# Nanobody edits against Schizosaccharomyces pombe Otu1

The target is the putative ubiquitin thioesterase Otu1 from Schizosaccharomyces pombe.

Target sequence: MSSLRLRLKYENQSAVETVEANATVGSFLDLVAAKFSLPRNSIALKFGFPPQDIPLVNSDVPLSTLVSSGQQILVLKNAATSFSTNEPAKPPIPNAATKPTFPPQTEISNPPAVSHQSKNTSQDPPYVSTPIGDIALRVMPDDNSCLFRALSKPLGFSPYELREIVANQVLSNPDIYSTAILGKPSIEYASWIRKETSWGGYIELSILSSHFGVEICSVDVKTGRVDSYNPQPATGQRTYIVYSGIHYDLAALAAVLWDTDVDVVLFDASDVTITPYVQQLASLLKNMHYYTDTASFSIRCTICGTGLVGEKDATAHALATGHTQFGEY

Starting nanobody: DVQLVESGGGLVQPGGSLRLSCAASGFTFSHYYVGWFRQAPGKEREFIGAISGGGSYTYYAVSEKGRFTISRDNSKNTLYLQMNSLRPEDTAVYYCAADFGTSYEWRSPTAYDYWGQGTLVTVSS

Folding the sequences together gives this model.
């Protein structure tokens, strides 16, 4: 195959780039430096979830030996190059961002081309009806704190506070959270997870579920797989998050679909009926293509970088956002 | 006591620019998302945009993209809204609000825990 399609994410910017299959790490690094106007020697690249370093010291290595088409590449700016080869292995590869059906999250870029107000913002969330009520998706802001934001309601702490709890647990238990587990020294990991631009993943889920004594179940939209963290929780309580490729959202029992204040977000961990209901929600989301699959994108919006499949998606994007400039993916 | 105080509103001609400020006190400003809303006469409160605690992420309503810029200065505990190319339709009371992170619907007024009193912006000849 002759090319790799990769989603590049730098802070709150994203872009999809197509590189030749024989592209080297060095040539890719040059492309990334030019794309984001960054000094080449200040760039770190990570891929996968949790993010793993792309080794930059061997610039002649073909990129295709390290990453696969459709993967997201995180671009980070460091003061000096520092490479770590010790990384935790875990969760499946995220793909480029496809946003939920809620009104768009946008960065500063271009005004809408059309004077349509934002489309109707009072849409019902995705949900499934069950014998116990409606299980609904509660969508988190599209940023790297989405895991922590999704857990804020069930655990009762802000994303910042949850990151601090993780950092403190890592520092207080260095024998458990060793370099072998974390992929870097515990002091460096703690500093890293405190940054709002750092992704949370399975390490954070393990720490938070143990710390609060709550089972956390992550339900993957694309596969329906359920990953359970702390399955015998001391509190006897369970919460559900929904993983859509590069984003976490919360599953809630919604007594009133449009009123999140009355949601039930903690369930009896012994109740075997809830997980199948959340899996029904995941199946609905899969059918709505509420997940990222950058390997299938054929065009992109040149204004916001969103990957799109075909002219129908481009038309829908233009109607929703007002962006009418598209290029090949 | 949590307080948010908007300032910088006033009368401005169409096509002009205005910068609003929101001074925050009584909480650790840098930990929380803060945002701007506006309410025109006879209308519901409308989301303009929001910014993350450290300032790394900004969000805008689609209709405001390109004309308005949200920023924050955590050393001064201040949120800003730069408004350019103002139109008579931008006439409204502008509010800042703080989201302590326990709500899901961050584009809705119901997601925000604390509100300022608002500052009036009038765009007219």

All structures and outcomes here are computed predictions, and none has been confirmed by experiment.

## Y33D and A50E

With Y33D in CDR1 and A50E in CDR2, computed binding goes down, so the starting design remains the current lead. The binder's Tyr33 hydrogen bonds to target Asp143, whereas Asp33 forms a salt bridge with target Arg149. Neither alanine nor glutamate at position 50 makes steady contact. As the pose shifts, binder Tyr57 and Tyr59 lose packing against the target loop from Pro141 to Asn144, which may outweigh the new salt bridge.

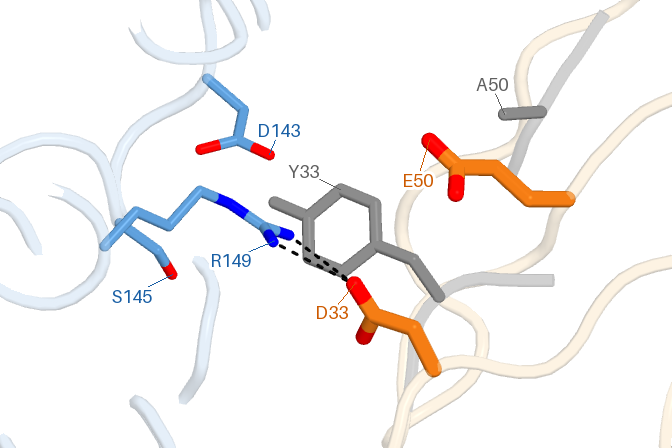
Y33D and A50E near target Asp143, Ser145 and Arg149, with old side chains gray, new ones orange and target residues blue. The close-ups each come from a single predicted structure, whose polar contacts are dashed; the text goes by what most predictions agree on, which may be fewer bonds.

## Y33D and A50L

Pairing Y33D with A50L leaves predicted binding essentially unchanged, and neither edit is kept. Binder Asp33 again pairs with target Arg149, while Leu50 finds no stable partner. In the shifted pose, binder Asp99 loses its own salt bridge to Arg149 and Ser103 loses a backbone hydrogen bond to it. The mutant seems to exchange one way of holding this arginine for another.

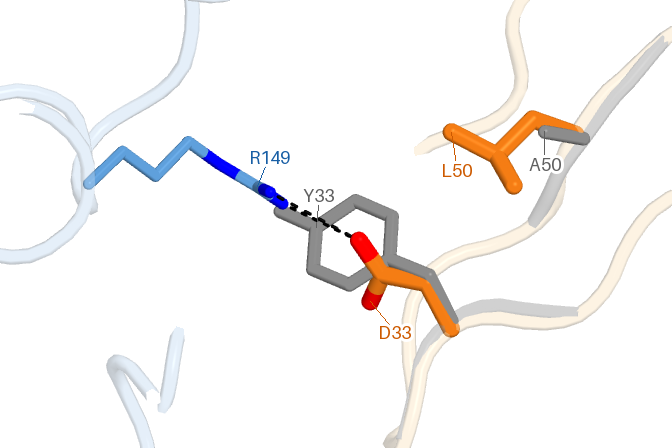
Y33D and A50L beside target Arg149, with the old binder laid onto the new pose.

## Y33D and D99E

Predicted affinity rises when Y33D comes with D99E in CDR3, and this mutant becomes the current lead. The binder adopts a different pose, in which Asp33 takes over the salt bridge to target Arg149 and Glu99 has no lasting contact. A similar handover brings no gain in the previous mutant, so the salt bridge alone does not explain the result, and the new pose may contribute.

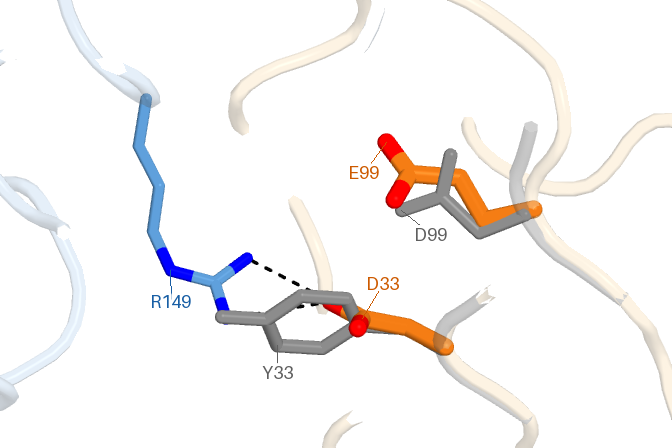
Y33D and D99E beside target Arg149, with the old binder laid onto the new pose.

## E99D, S103D and W106Y

The CDR3 edits E99D, S103D and W106Y leave predicted affinity about level and are not adopted. Binder Tyr106 retains tryptophan's contact with target Pro141 and adds packing and a hydrogen bond to Arg149. Binder Ser103 only grazes target Arg7, while Asp103 hydrogen bonds to Thr260 but lies near the like-charged Asp261. Position 99 stays unengaged. Charge repulsion, together with binder Thr102 losing its packing on target Ser152, Gly156 and Phe157, may cancel the gains.

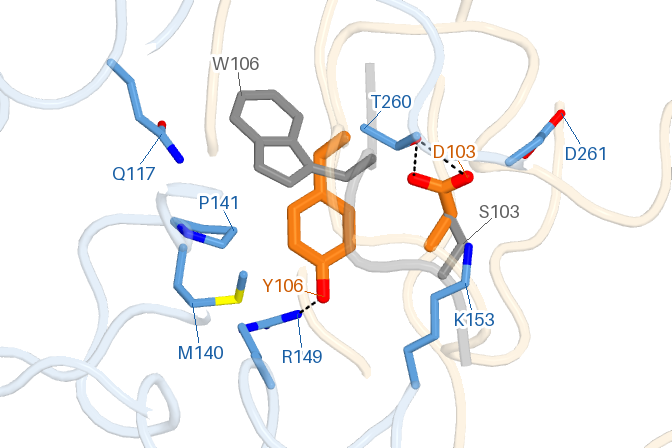
W106Y and S103D among target Pro141, Arg149, Thr260 and Asp261.

## E99D, T102V, W106Y and T110R

Combining E99D, T102V, W106Y and T110R in CDR3 improves the modelled interface slightly, and all four pass into the current lead. Binder Thr110 hardly reaches the target, but Arg110 forms salt bridges with target Asp259 and Asp261 and a backbone hydrogen bond to Arg7. A long, positive side chain suits this acidic loop, although nearby target Lys9 may temper the benefit.

Binder Val102 keeps contact with target Gly156 and Phe157 but not Ser152, Tyr106 stays against target Pro141, and Asp99 has no steady partner. Arg110 is a plausible source of the gain, but no mutant isolates it.

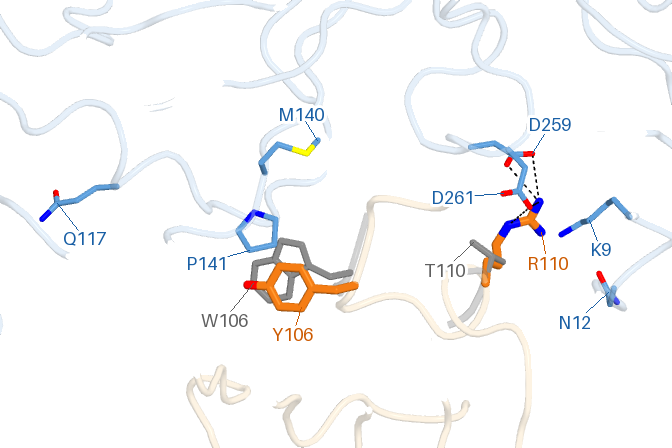
T110R and W106Y with target Lys9, Pro141, Asp259 and Asp261.

## Y57Q, F100Q and Y104L

Predicted affinity falls sharply with Y57Q in CDR2 plus F100Q and Y104L in CDR3, and the mutant is discarded. It cannot be placed reliably on the target, so only the old contacts offer clues. Binder Tyr57 rests against target Asp143, Glu196 and Thr197. Binder Tyr104 nestles among target Arg138, Met140, Lys153, Leu250 and Thr260 and hydrogen bonds to Asp263, which a leucine side chain cannot do. Binder Phe100 merely brushes target Ser158. Losing the two tyrosines is the likely cause, though the three edits cannot be separated.

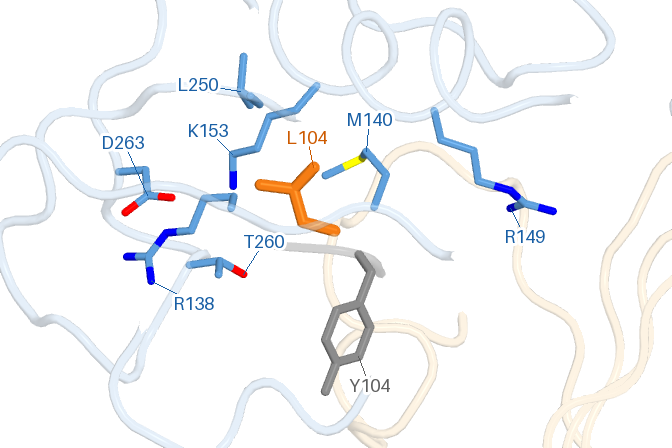
Y104L among target Arg138, Met140, Lys153, Leu250, Thr260 and Asp263.

## A98K, V102T and Y106F

Computed binding holds roughly steady after the CDR3 edits A98K, V102T and Y106F, so the current lead stands. Binder Thr102 touches target Gly156 and Phe157, as the similarly shaped valine does. Binder Phe106 still lies against target Pro141, suggesting that a ring is enough for this contact. Position 98 has no consistent partner before or after. The backbone hydrogen bond from binder Gly101 to target Ser152 disappears at no evident net cost.

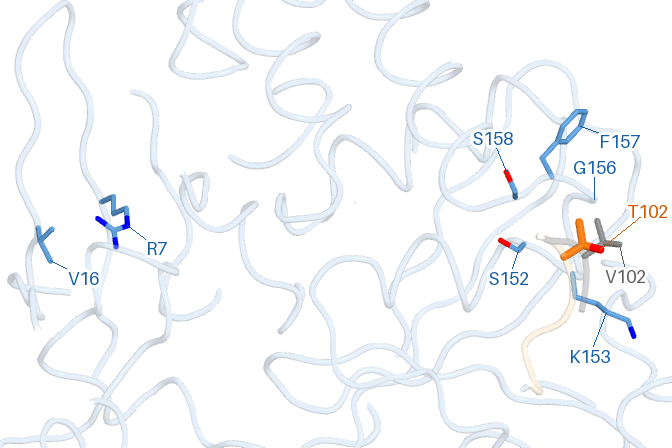
V102T near target Ser152, Lys153, Gly156 and Phe157.

## G54E and V102T

G54E in CDR2, together with V102T, makes little difference to predicted affinity, and the pair is set aside. Binder Glu54 preserves glycine's backbone hydrogen bond to target Glu196 and adds packing there, but brings two negative charges together. Binder Thr102 now only skims target Gly156 and Phe157, where valine sits more closely. These gains and losses may balance.

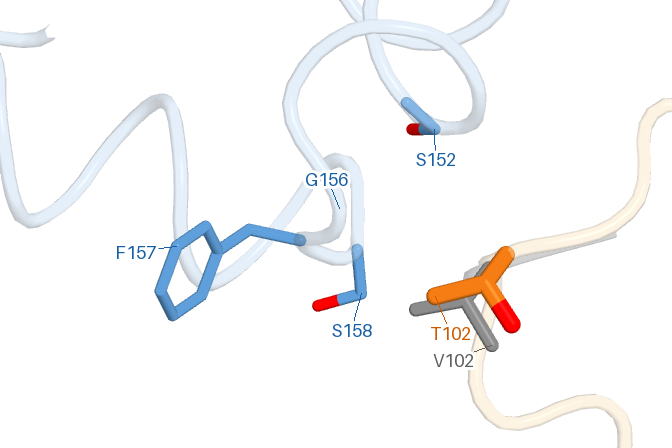
V102T near target Ser152, Gly156, Phe157 and Ser158, with the old binder laid onto the new pose.

## A50T, V102T and Y106F

Predicted binding is probably reduced by A50T, V102T and Y106F, and the current lead is retained. Binder Thr50, like alanine, has no stable contact, and Phe106 remains on target Pro141. Binder Thr102 loosens from target Gly156 and Phe157, and binder Tyr59 stops packing against target Asp143. The shifted pose also brings framework Val62 against target Gln117 and Asn120, and binder Arg107 near the like-charged target Lys119. No single edit clearly accounts for the result.

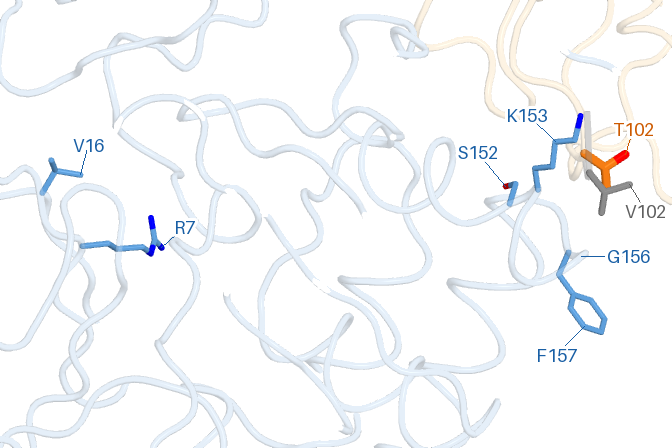
V102T with target Arg7, Val16, Ser152, Gly156 and Phe157.

## G53Y, A98K, V102T and Y106F

Computed binding goes up with G53Y in CDR2 plus A98K, V102T and Y106F, making this mutant the current lead. Binder Gly53 scarcely meets target Glu196, whereas Tyr53 lies against both Tyr160 and Glu196 and hydrogen bonds to Arg163. The tyrosine appears to fill space that glycine leaves empty while reaching a polar partner.

Binder Thr102 contacts target Ser152 as well as Gly156 and Phe157, Phe106 stays on target Pro141, and Lys98 remains unengaged. Those three edits are neutral when made together on the same parent, which points to G53Y as the source of the gain.

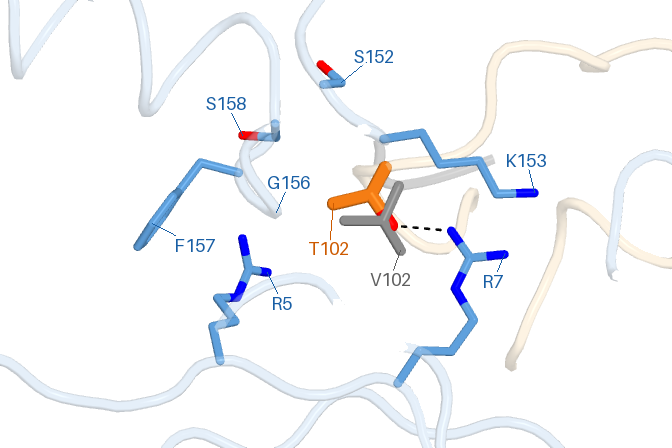
V102T beside target Ser152, Lys153, Gly156, Phe157 and Ser158.

## Y53G and F100Y

The modelled interface deteriorates with Y53G and F100Y, so both are dropped. Removing binder Tyr53 gives up its contacts with target Tyr160 and Arg163. Hydrogen bonds from binder His31 to target Tyr160 and from binder Tyr57 to target Asn144 also go. Unlike the unengaged phenylalanine, binder Tyr100 reaches target Phe49, Lys90 and Pro91 and hydrogen bonds to Asp261, but these additions apparently fail to compensate.

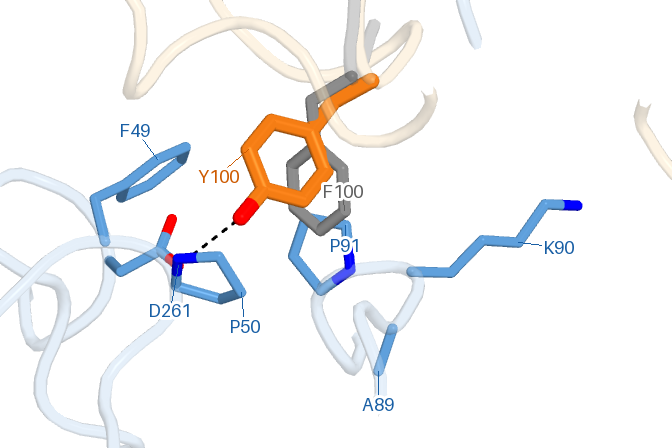
F100Y with target Phe49, Lys90, Pro91 and Asp261, the old binder laid onto the new pose.

## H31Y, S56M and Y59R

H31Y in CDR1, with S56M and Y59R in CDR2, leaves predicted binding much the same, and none is carried forward. Binder Tyr31 trades histidine's hydrogen bond to target Tyr160 for broader packing that includes Glu87, Lys90 and Glu161. Binder Met56 loses serine's side-chain hydrogen bond to target Glu196 but touches Thr197. Binder Arg59 replaces tyrosine's hydrogen bond to target Asp143 with a salt bridge, while approaching the positive Arg149. Each gain has a price, which may explain the even result.

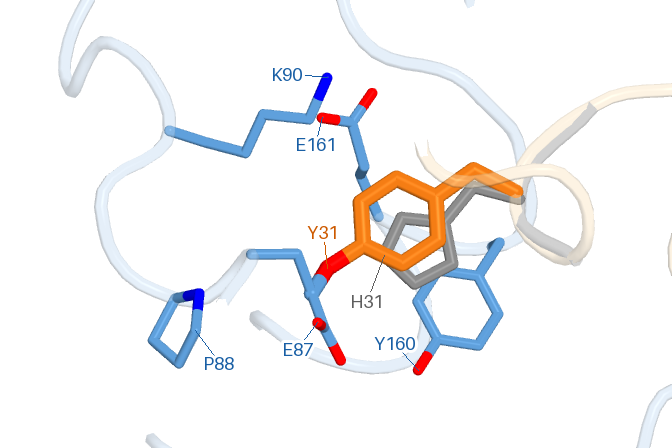
H31Y with target Glu87, Lys90, Tyr160 and Glu161, the old binder laid onto the new pose.

## Y53G and T102V

For the mutant with Y53G and T102V, predicted affinity is lower, and the current lead stays. Binder Gly53 again loses target Tyr160 and Arg163, and binder Val102 gives up target Ser152. Binder Tyr57 parts from target Asn144, while framework Arg38 and Glu46 pick up target His116. Since exchanging valine and threonine at position 102 shows no consistent effect elsewhere, the missing tyrosine is the likelier cause.

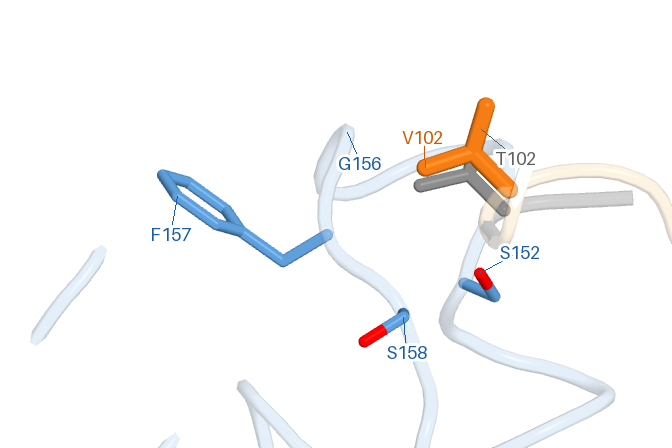
T102V near target Ser152, Gly156, Phe157 and Ser158, with the old binder laid onto the new pose.

## Y53G and G101S

Y53G combined with G101S in CDR3 reduces predicted binding and is not kept. Binder Ser101 makes a backbone hydrogen bond to target Ser152, which glycine only brushes. However, position 53 is left with a glancing contact to target Glu196, and binder Tyr57 again lets go of target Asn144. That loss recurs with each Y53G mutant, suggesting that Tyr53 also helps seat the rest of CDR2.

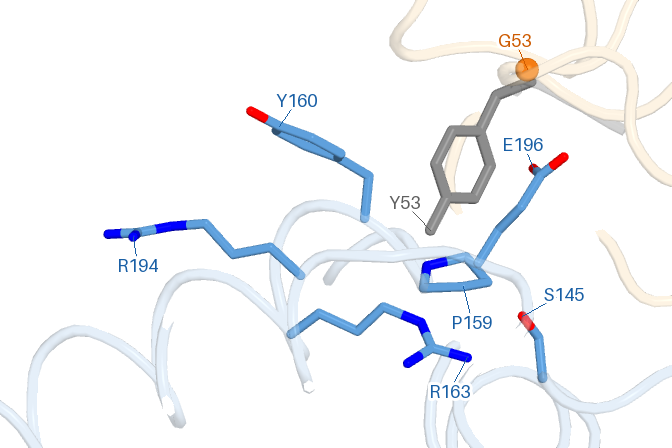
Y53G among target Pro159, Tyr160, Arg163, Arg194 and Glu196.

## G54E, V62D, E64V and F100R

Predicted affinity is slightly higher with G54E, F100R and the framework edits V62D and E64V, and all four enter the current lead. Binder Glu54 keeps the backbone hydrogen bond to target Glu196 and adds packing and a bond to that residue's backbone, despite their like charges. Binder Arg100 just reaches target Asp261, where phenylalanine has no steady contact. Positions 62 and 64 stay unengaged, and binder Tyr59 loses packing on target Asp143. The small gain cannot be assigned to one edit.

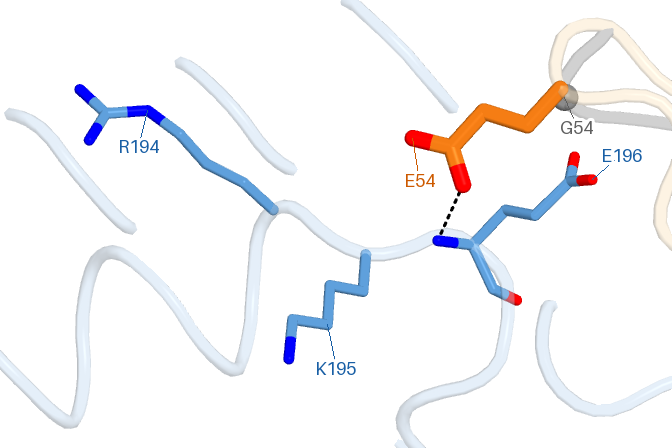
G54E beside target Arg194, Lys195 and Glu196.

## D33E and E54G

Computed binding barely moves with D33E and E54G, so the current lead is kept. Binder Glu33 maintains the salt bridge to target Arg149, suggesting that either acid fits. Binder Gly54 retains the backbone hydrogen bond to target Glu196 while shedding both glutamate's extra contacts and its charge repulsion, effects that may offset each other.

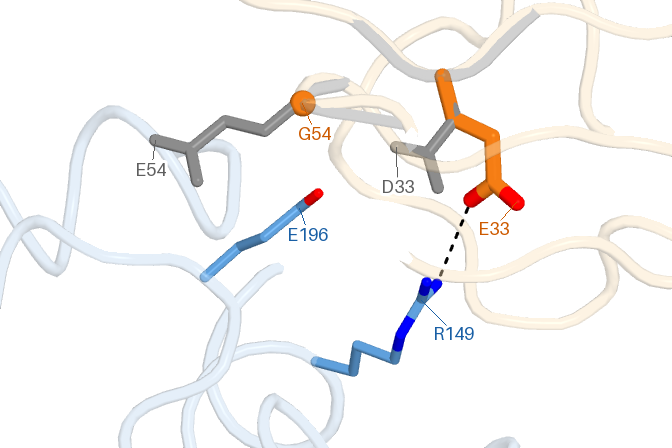
E54G and D33E with target Arg149 and Glu196, the old binder laid onto the new pose.

## The final design

The best design overall carries Y33D, G53Y, G54E, V62D, E64V, A98K, F100R, W106F and T110R. Its predicted affinity is far higher than that of the starting nanobody, and its interface is modelled with confidence.

Final sequence: DVQLVESGGGLVQPGGSLRLSCAASGFTFSHYDVGWFRQAPGKEREFIGAISYEGSYTYYADSVKGRFTISRDNSKNTLYLQMNSLRPEDTAVYYCAKDRGTSYEFRSPRAYDYWGQGTLVTVSS

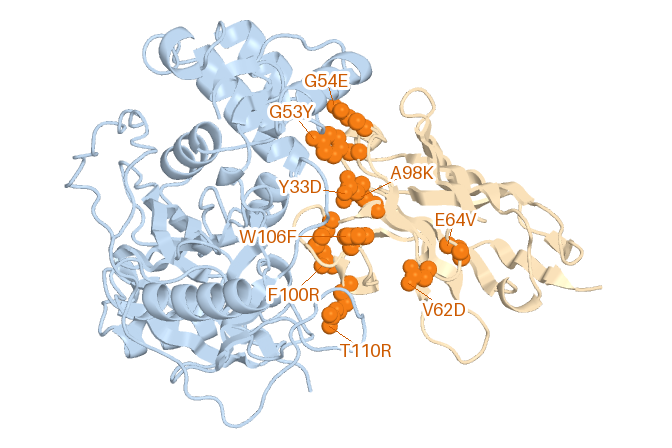
The whole final complex, with the target pale blue, the binder pale orange and side chains that differ from the start as orange spheres.

## What Otu1 wants from a binder

The predictions favor a CDR2 that surrounds target Glu196 with hydrogen bonds from binder positions 52 to 56. The best-supported preference is tyrosine at 53, reaching target Tyr160 and Arg163. Binder Tyr57 and Tyr104 appear to be broad anchors, each combining ring packing with hydrogen bonding. Position 106 accepts any of the three aromatics tried against target Pro141, and position 102 takes threonine or valine beside target Gly156 and Phe157.

The favored designs also match charges, with an acid at binder position 33 for target Arg149 and arginine at 110 for target Asp259 and Asp261. The predictions argue against returning position 53 to glycine or replacing the aromatics at 57, 100 and 104 together, and no mutant that enlarges binder Ala50 shows a benefit. Extra peripheral contacts do not appear to make up for loosening the hold of CDR2.